# Fitting a nanobody to an acidic face of a Campylobacter barstar-domain protein

A lone tyrosine stands among aspartates and glutamates on a mostly helical face of our target, a barstar (barnase inhibitor) domain-containing protein from Campylobacter. With a leucine, an alanine and a valine, it offers a nanobody some nonpolar surface in an otherwise acidic site. All structures and binding changes here come from a computational model, and none is measured.

Target sequence: MKTITLNGAKMREETAAFEYLARKFGLDPDVKNLDALYDALGEINEATQINLKNRAALSALGGYADDLIAVFTDLAEENERVKFDILS

Starting nanobody: EVQLVESGGGLVQPGGSLRLSCAASGFTFSSYIMSWVRQAPGKGLEWIGRISKKGSTRYNPSLQSLVTISRDNSKNTLYLQMNSLRAEDTATYYCARGGYKSIYGIDYWGQGTTVTVSS

Predicted complex (target, then binder):
Amino acid sequence: MKTITLNGAKMREETAAFEYLARKFGLDPDVKNLDALYDALGEINEATQINLKNRAALSALGGYADDLIAVFTDLAEENERVKFDILS
Amino acid sequence: EVQLVESGGGLVQPGGSLRLSCAASGFTFSSYIMSWVRQAPGKGLEWIGRISKKGSTRYNPSLQSLVTISRDNSKNTLYLQMNSLRAEDTATYYCARGGYKSIYGIDYWGQGTTVTVSS
């Protein structure tokens, strides 16, 4: 089981969020929008636990915060190898 | 070969409802996210929404109160239910394979079916 913990404080701005996510998941730097992110994360083929801490810091993204979180919720729903939890 | 064939378009009065169907063939339908997209005359493509392999839906926020996407994997069919139609909903409606929150990532498109909303 691989565990990846995402820090909401590192994702207070869209460009920073995608740069951070690319580093955490080892993604192509061309991943710069939610559709590209979802497609890239869909390639996960090993048991992976994704955690989000400091969820409140994502409020700096406004409504985009819910859209970003939805990528991980949708990923975990569609891929049985992936679990997603929001820590406080 | 991948084929997506839309049907159910036509003329409808304002306030009316319409259900579009898309028959899919040439691929394992149940293994793909499916989208609906529309294009009004003289306008660009507008992503309507998508439905996941397991039936979870996401919609364009501007349209989410007007549309419902469903699928029947046993019949290889995608559906779009539209309610309370207005003249501005006149468009060609496309069945599409792929997409998440936009037309980015769509790899196959149907021919489209035309919906005309006119009083």
């Amino acid at each position: 089981m691989k565990t990846i913990t995402l820090n909401g404080a590192k994702m207070r701005e869209e460009t920073a969020a995608f740069e951070y996510l690319a580093r955490k998941f080892g993604l192509d730097p061309d991943v710069k929008n939610l559709d590209a992110l979802y497609d890239a994360l869909g390639e996960i083929n090993e048991a992976t636990q994704i955690n989000l801490k400091n969820r409140a810091a994502l409020s700096a993204l406004g409504g985009y915060a819910d859209d970003l979180i939805a990528v991980f919720t949708d990923l975990a729903e569609e891929n049985e190898r992936v679990k997603f939890d929001i820590l406080s | 070969e991948v084929q997506l064939v839309e049907s159910g378009g036509g003329l409808v009065q304002p306030g009316g409802s319409l259900r579009l169907s898309c028959a899919a063939s040439g691929f394992t339908f149940s293994s793909y996210i499916m989208s609906w997209v529309r294009q009004a005359p003289g306008k660009g493509l507008e992503w309507i929404g998508r439905i996941s392999k397991k039936g979870s839906t996401r919609y364009n926020p501007s349209l989410q109160s007007l549309v419902t996407i469903s699928r029947d994997n046993s019949k290889n069919t995608l559906y779009l239910q539209m309610n309370s139609l207005r003249a501005e909903d006149t468009a060609t409606y496309y069945c599409a394979r792929g997409g998440y929150k936009s037309i980015y990532g769509i790899d196959y498109w149907g021919q489209g079916t035309t919906v005309t909303v006119s009083s």

Numbering runs sequentially along each chain, without an antibody scheme. At the start, the nanobody's CDR1 loop touches that tyrosine, target Tyr38. CDR2 faces target Asp74, Glu77, Glu78 and Glu80, while CDR3 spans the surface from Asp35 to Asp67 and Asp74. Each variant is made from, and compared with, the best design so far, called the template.

Variant 1. With p.Tyr100Lys in CDR3, predicted binding is reduced. The binder's tyrosine lies against target Leu34, Asp35, Tyr38, Val71 and Asp74, and hydrogen bonds to Asp74 and the backbone of Ala70 and Val71. The lysine variant has no reliable pose, but a complementary charge seems a poor trade for that ring.

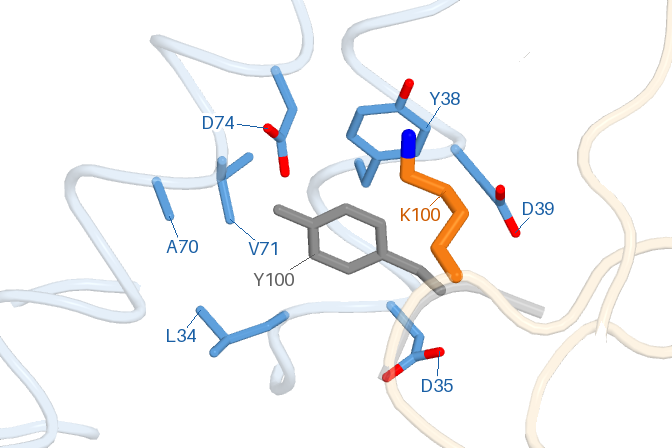
The p.Tyr100Lys variant is laid onto the template's pose, with the old side chain gray, the new one orange, and target residues including Asp35, Tyr38 and Asp74 blue. Each close-up shows one of several predicted models, with close polar atoms joined by dashes; some don't hold up in repeat predictions, and the text doesn't count them.

Variant 2. The CDR2 edit p.Lys53Asn is expected to give a weaker binder. Lys53 rests against target Glu78 and hydrogen bonds to it through its own backbone. The variant cannot be placed with confidence, though a shorter, neutral side chain plausibly gives up both packing and electrostatic attraction.

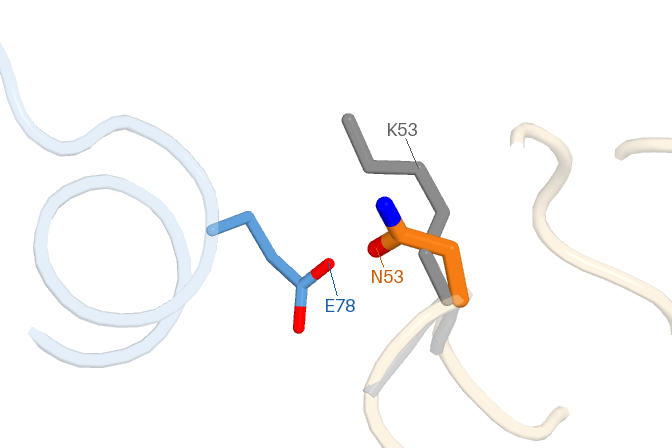
Target Glu78 is shown with p.Lys53Asn, overlaid on the template's pose.

Variant 3. In CDR3, p.Gly99Leu is computed to be unfavorable. The glycine only grazes target Asp35, and the leucine's contacts are uncertain. There may be little room here, or the loop may need glycine's backbone freedom to position the neighboring Tyr100.

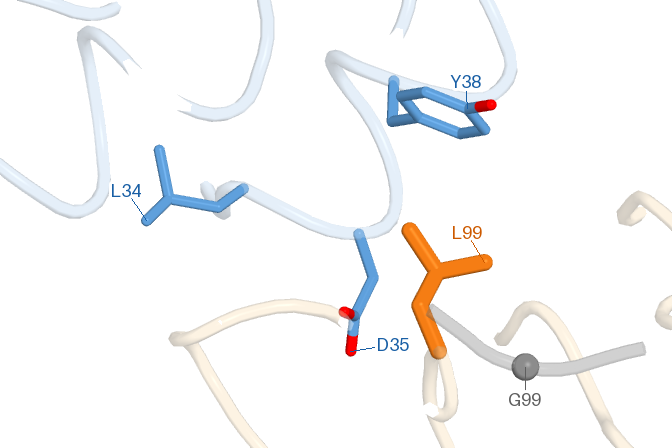
The edit p.Gly99Leu appears with target Leu34, Asp35 and Tyr38.

Variant 4. With p.Gly105Ser, also in CDR3, predicted binding is improved. Where glycine merely brushes target Asp39, serine sits against Asp35 and hydrogen bonds to it through both backbone and side chain. A few contacts shift elsewhere, but the extra donors around this carboxylate are the likely benefit. Ser105 joins the template.

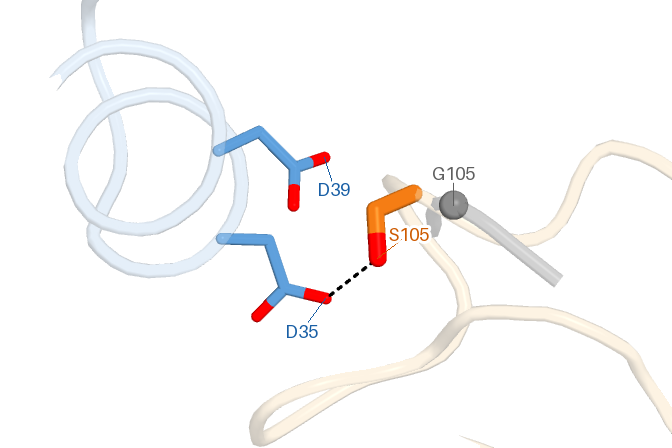
The edit p.Gly105Ser appears with target Asp35 and Asp39.

Variant 5. Predicted affinity is much higher with p.Ser52Leu in CDR2. Serine touches and hydrogen bonds to target Glu78, whereas leucine drops the bond and packs against both Asp74 and Glu78. Acidic side chains have nonpolar carbons too, and leucine probably covers them better. Binder Lys53 also regains packing on Glu78, while binder Arg58 loses its salt bridge to target Asp74. Leu52 is carried forward.

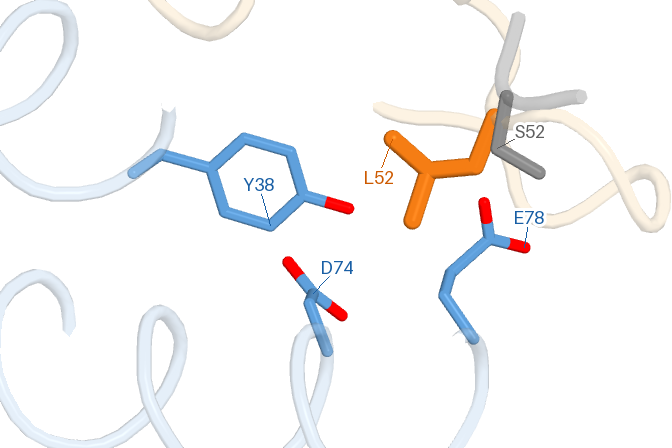
Target Tyr38, Asp74 and Glu78 are drawn around p.Ser52Leu.

Variant 6. At the same position, p.Leu52Trp underperforms by a wide margin in silico. Leucine's fit against target Asp74 and Glu78 gives way to a complex with no dependable pose. The rigid indole may simply be too large for the space.

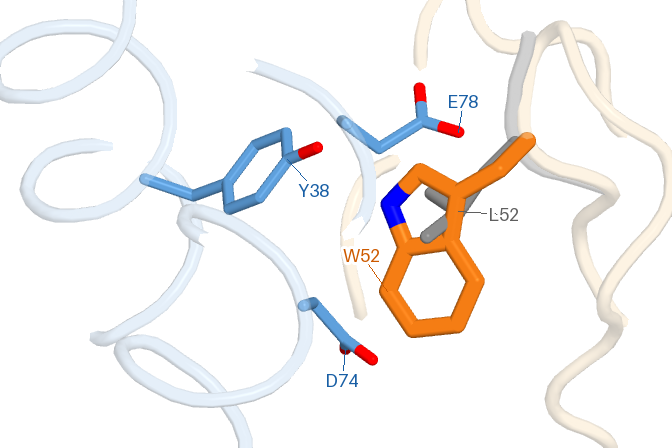
An overlay on the template's pose shows p.Leu52Trp with target Tyr38, Asp74 and Glu78.

Variant 7. The CDR2 variant p.Arg58Asn is expected to be a stronger binder. In the current template Arg58 forms a salt bridge with target Asp67, while asparagine makes no lasting contact with the target. The contacts do not explain the gain. Asn58 is kept alongside Leu52 and Ser105.

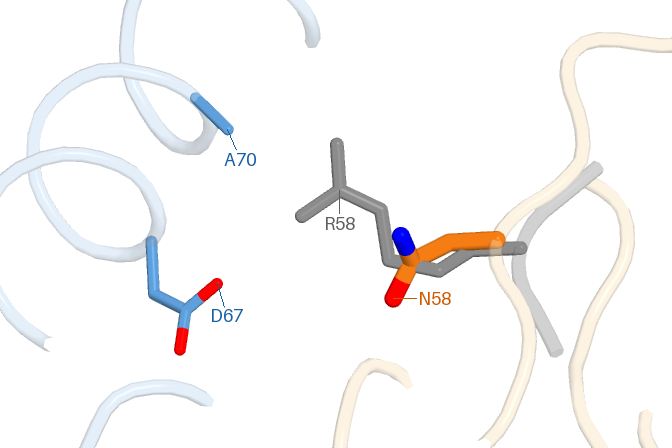
The edit p.Arg58Asn is shown with target Asp67 and Ala70.

Variant 8. Predicted binding is sharply reduced by p.Tyr100Val. In this template the tyrosine packs against target Asp35, Tyr38, Val71 and Asp74. No trustworthy pose emerges for valine, which is hydrophobic but presumably too short to span those residues, and has no side-chain group for hydrogen bonding.

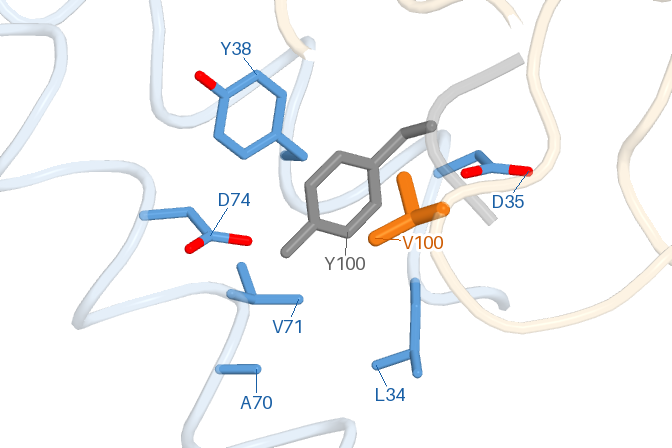
A close-up of p.Tyr100Val includes target Asp35, Tyr38, Val71 and Asp74.

Variant 9. Back in CDR2, p.Lys54Val is computed to be strongly unfavorable. Lys54 forms a salt bridge with target Glu80, and meets Glu78 through packing and a backbone hydrogen bond. Valine holds none of these contacts. Binder Lys53 also loses its hydrogen bond to Glu78, and Tyr100 its packing on target Asp35, suggesting that the disturbance spreads.

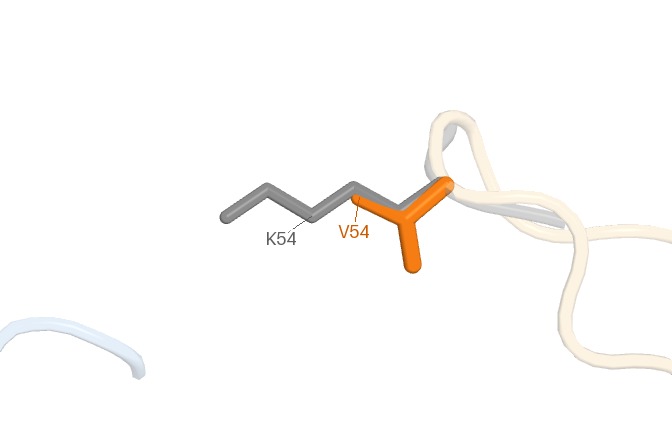
For p.Lys54Val, the template is laid onto the new pose, with no target residue close enough to draw.

Variant 10. With p.Tyr100Pro, predicted affinity is far lower. Besides its ring contacts, Tyr100 uses its backbone to hydrogen bond to target Asp35. The variant's placement is uncertain, but proline lacks both the aromatic ring and a backbone NH, so it probably sacrifices both kinds of interaction.

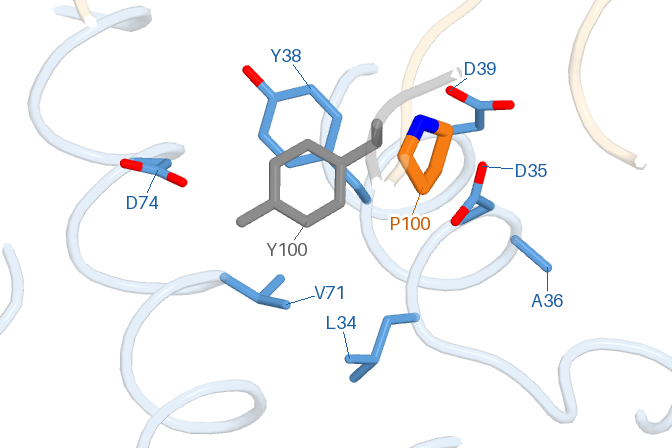
Laid onto the template's pose, p.Tyr100Pro appears with target residues including Asp35, Tyr38 and Asp74.

Variant 11. The edit p.Leu52Trp, now on the template containing Asn58, is again expected to give a much weaker binder. Once more, no convincing pose replaces leucine's packing on target Asp74 and Glu78. If bulk is the problem, the smaller residue at binder position 58 does not relieve it.

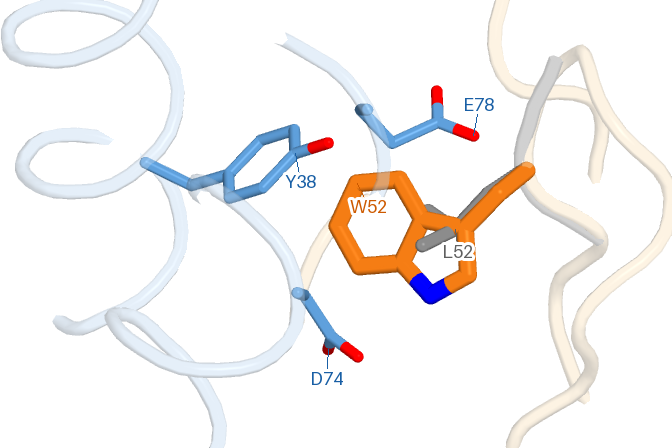
Target Tyr38, Asp74 and Glu78 surround p.Leu52Trp, overlaid on the template's pose.

Variant 12. In CDR2, p.Ser56Phe greatly underperforms in silico. Serine only skims target Asp74 and Glu77. Phenylalanine finds no stable contact of its own, and binder Lys54 stops packing against target Glu78. The large ring may displace the loop, so a lightly engaged position is not necessarily spare room.

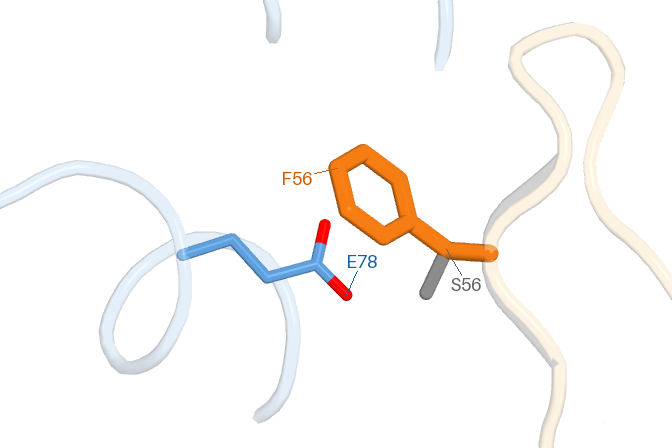
The edit p.Ser56Phe is shown with target Glu78, the template laid onto the new pose.

Variant 13. Predicted binding is greatly reduced with p.Lys54Leu. Leucine preserves the packing and backbone hydrogen bond to target Glu78, and binder Leu52 even gains contact with target Tyr38. What disappears is the salt bridge to target Glu80, which points to lysine's charge more clearly than the valine variant does.

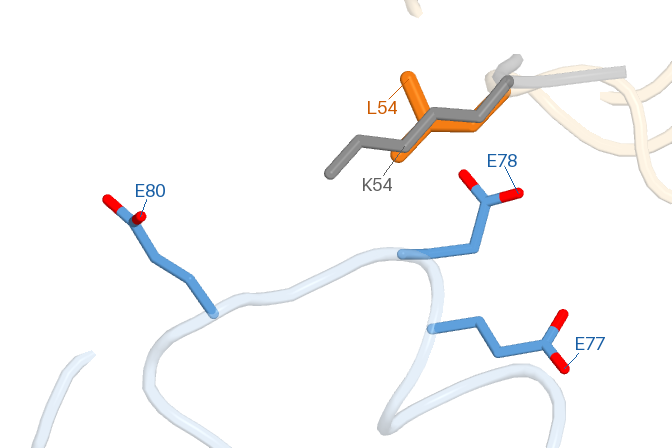
Target Glu77, Glu78 and Glu80 are drawn beside p.Lys54Leu.

Variant 14. Repeated on the current template, p.Tyr100Lys is computed to be highly unfavorable. Again the variant has no reliable pose. The three retained edits apparently cannot make up for the tyrosine's packing and hydrogen bonds between target Asp35 and Asp74.

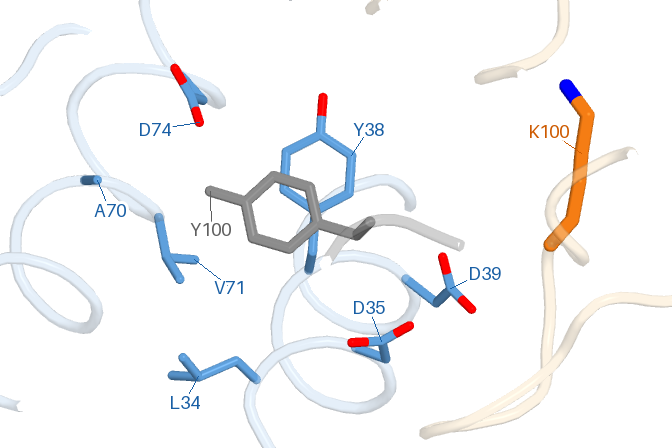
An overlay on the template's pose shows p.Tyr100Lys with target residues including Asp35, Tyr38 and Asp74.

Variant 15. The p.Tyr100Ala variant is expected to be a far weaker binder. Its contacts cannot be assigned, but a methyl group could hardly reach across target Tyr38, Val71 and Asp74 as tyrosine does. Alanine adds neither bulk nor charge, so losing the phenol group is probably costly in itself.

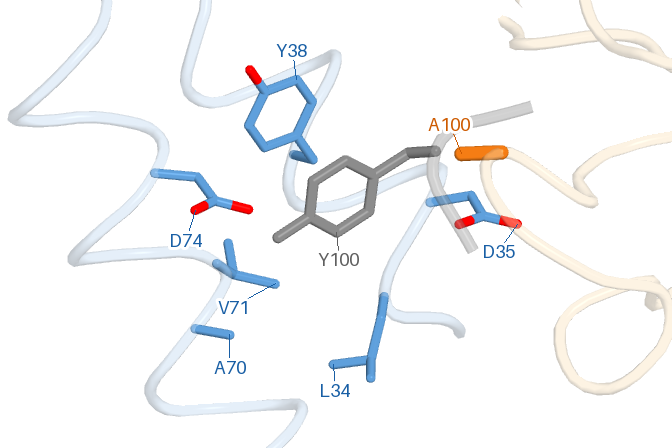
A close-up of p.Tyr100Ala includes target Tyr38, Ala70, Val71 and Asp74.

Variant 16. With p.Tyr104Phe in CDR3, predicted binding is essentially unchanged. Tyr104 makes only glancing contact with target Asp35. Phenylalanine packs against that residue, while binder Tyr100 loses its hydrogen bond to the backbone of target Val71. The hydroxyl at 104 looks dispensable, but the template keeps its tyrosine.

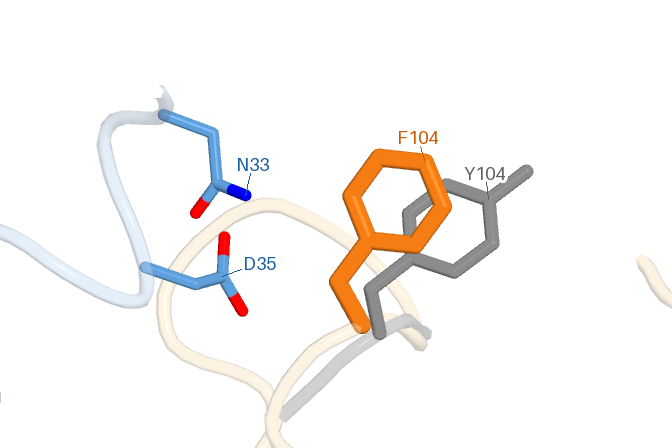
The edit p.Tyr104Phe appears with target Asn33 and Asp35.

Variant 17. Predicted affinity is much lower for p.Lys53Tyr. Lysine's packing and backbone hydrogen bond to target Glu78 give way to an uncertain pose. Both a small and a large neutral replacement fall short here, consistent with a preference for a flexible, positive side chain near this acidic patch.

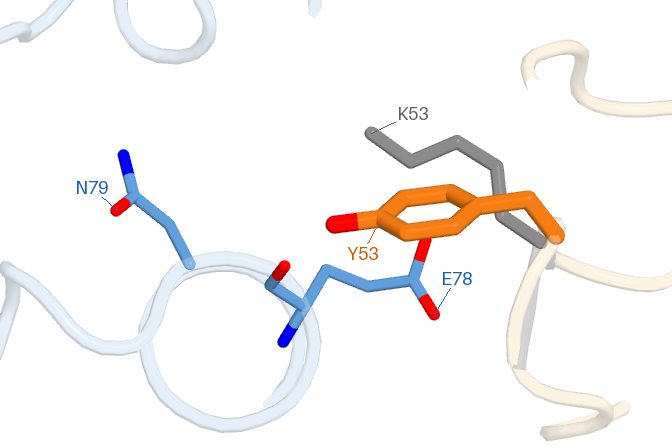
Target Glu78 and Asn79 are shown with p.Lys53Tyr, overlaid on the template's pose.

Variant 18. Next door, p.Lys54Tyr heavily underperforms in silico. The variant cannot be positioned reliably, but tyrosine has no charge with which to replace lysine's salt bridge to target Glu80. Valine and leucine share that deficiency, making it the simplest explanation for all three.

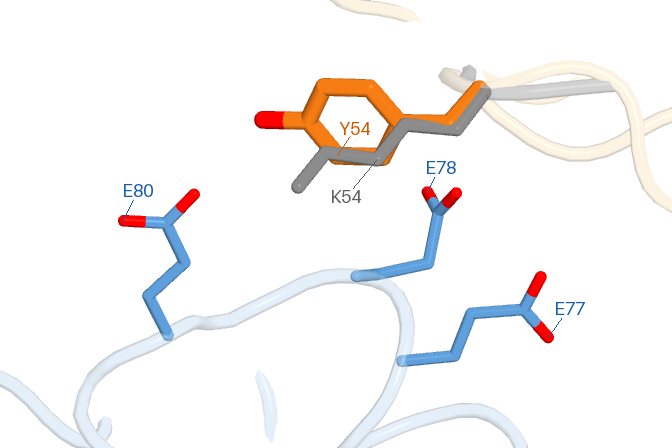
Laid onto the template's pose, p.Lys54Tyr appears with target Glu77, Glu78 and Glu80.

Variant 19. The edit p.Tyr100Trp is computed to be strongly unfavorable. Tryptophan keeps the hydrogen bonds to target Asp35 and Asp74, and packs against Leu34, Tyr38, Ala70, Val71 and Asp74. However, it loses the packing on Asp35 and the bonds to the backbone of Ala70 and Val71, and binder Lys101 slips off target Leu34. An aromatic ring alone seems insufficient without tyrosine's shape and hydroxyl.

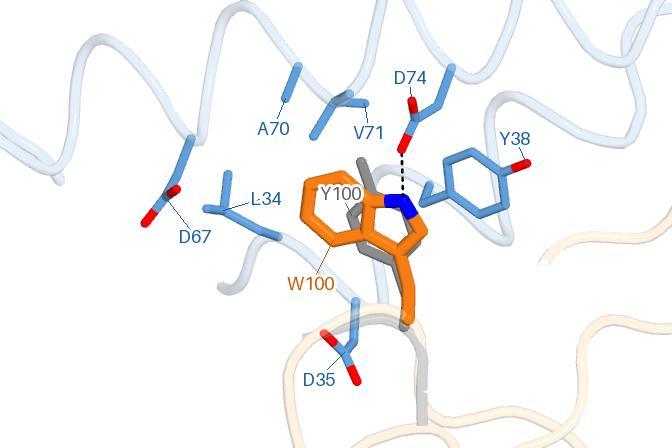
A close-up of p.Tyr100Trp includes target Leu34, Asp35, Tyr38, Ala70, Val71 and Asp74.

The best design overall is variant 7, which carries p.Ser52Leu/p.Arg58Asn/p.Gly105Ser. Its predicted affinity is far higher than that of the starting nanobody, and its interface is modelled with confidence.

Final nanobody: EVQLVESGGGLVQPGGSLRLSCAASGFTFSSYIMSWVRQAPGKGLEWIGRILKKGSTNYNPSLQSLVTISRDNSKNTLYLQMNSLRAEDTATYYCARGGYKSIYSIDYWGQGTTVTVSS

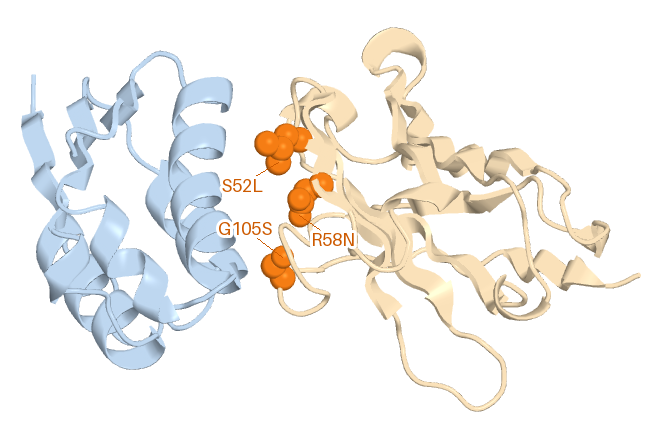
The whole final complex is shown with the target pale blue, the binder pale orange, and side chains that differ from the start as orange spheres.

What does this target want from a binder? In CDR3, the predictions favor tyrosine at position 100, combining broad packing with hydrogen bonds to target Asp74 and the backbone of Ala70 and Val71. They also favor a cluster of donors around target Asp35, supplied by the backbones of binder residues 100 to 102 and the serines at 102 and 105. In CDR2, they favor a medium-sized hydrophobic leucine at 52, lysines at 53 and 54 facing target Glu78 and Glu80, and asparagine over arginine at 58.

Three binder side chains complete the modelled interface, though no variant tests them: Ile33 rests on target Tyr38, Arg50 pairs with target Asp74, and Lys101 pairs with target Asp67. The predictions argue against replacing Tyr100, removing the charge at 53 or 54, or adding bulk in the form of tryptophan at 52, phenylalanine at 56 or leucine at 99.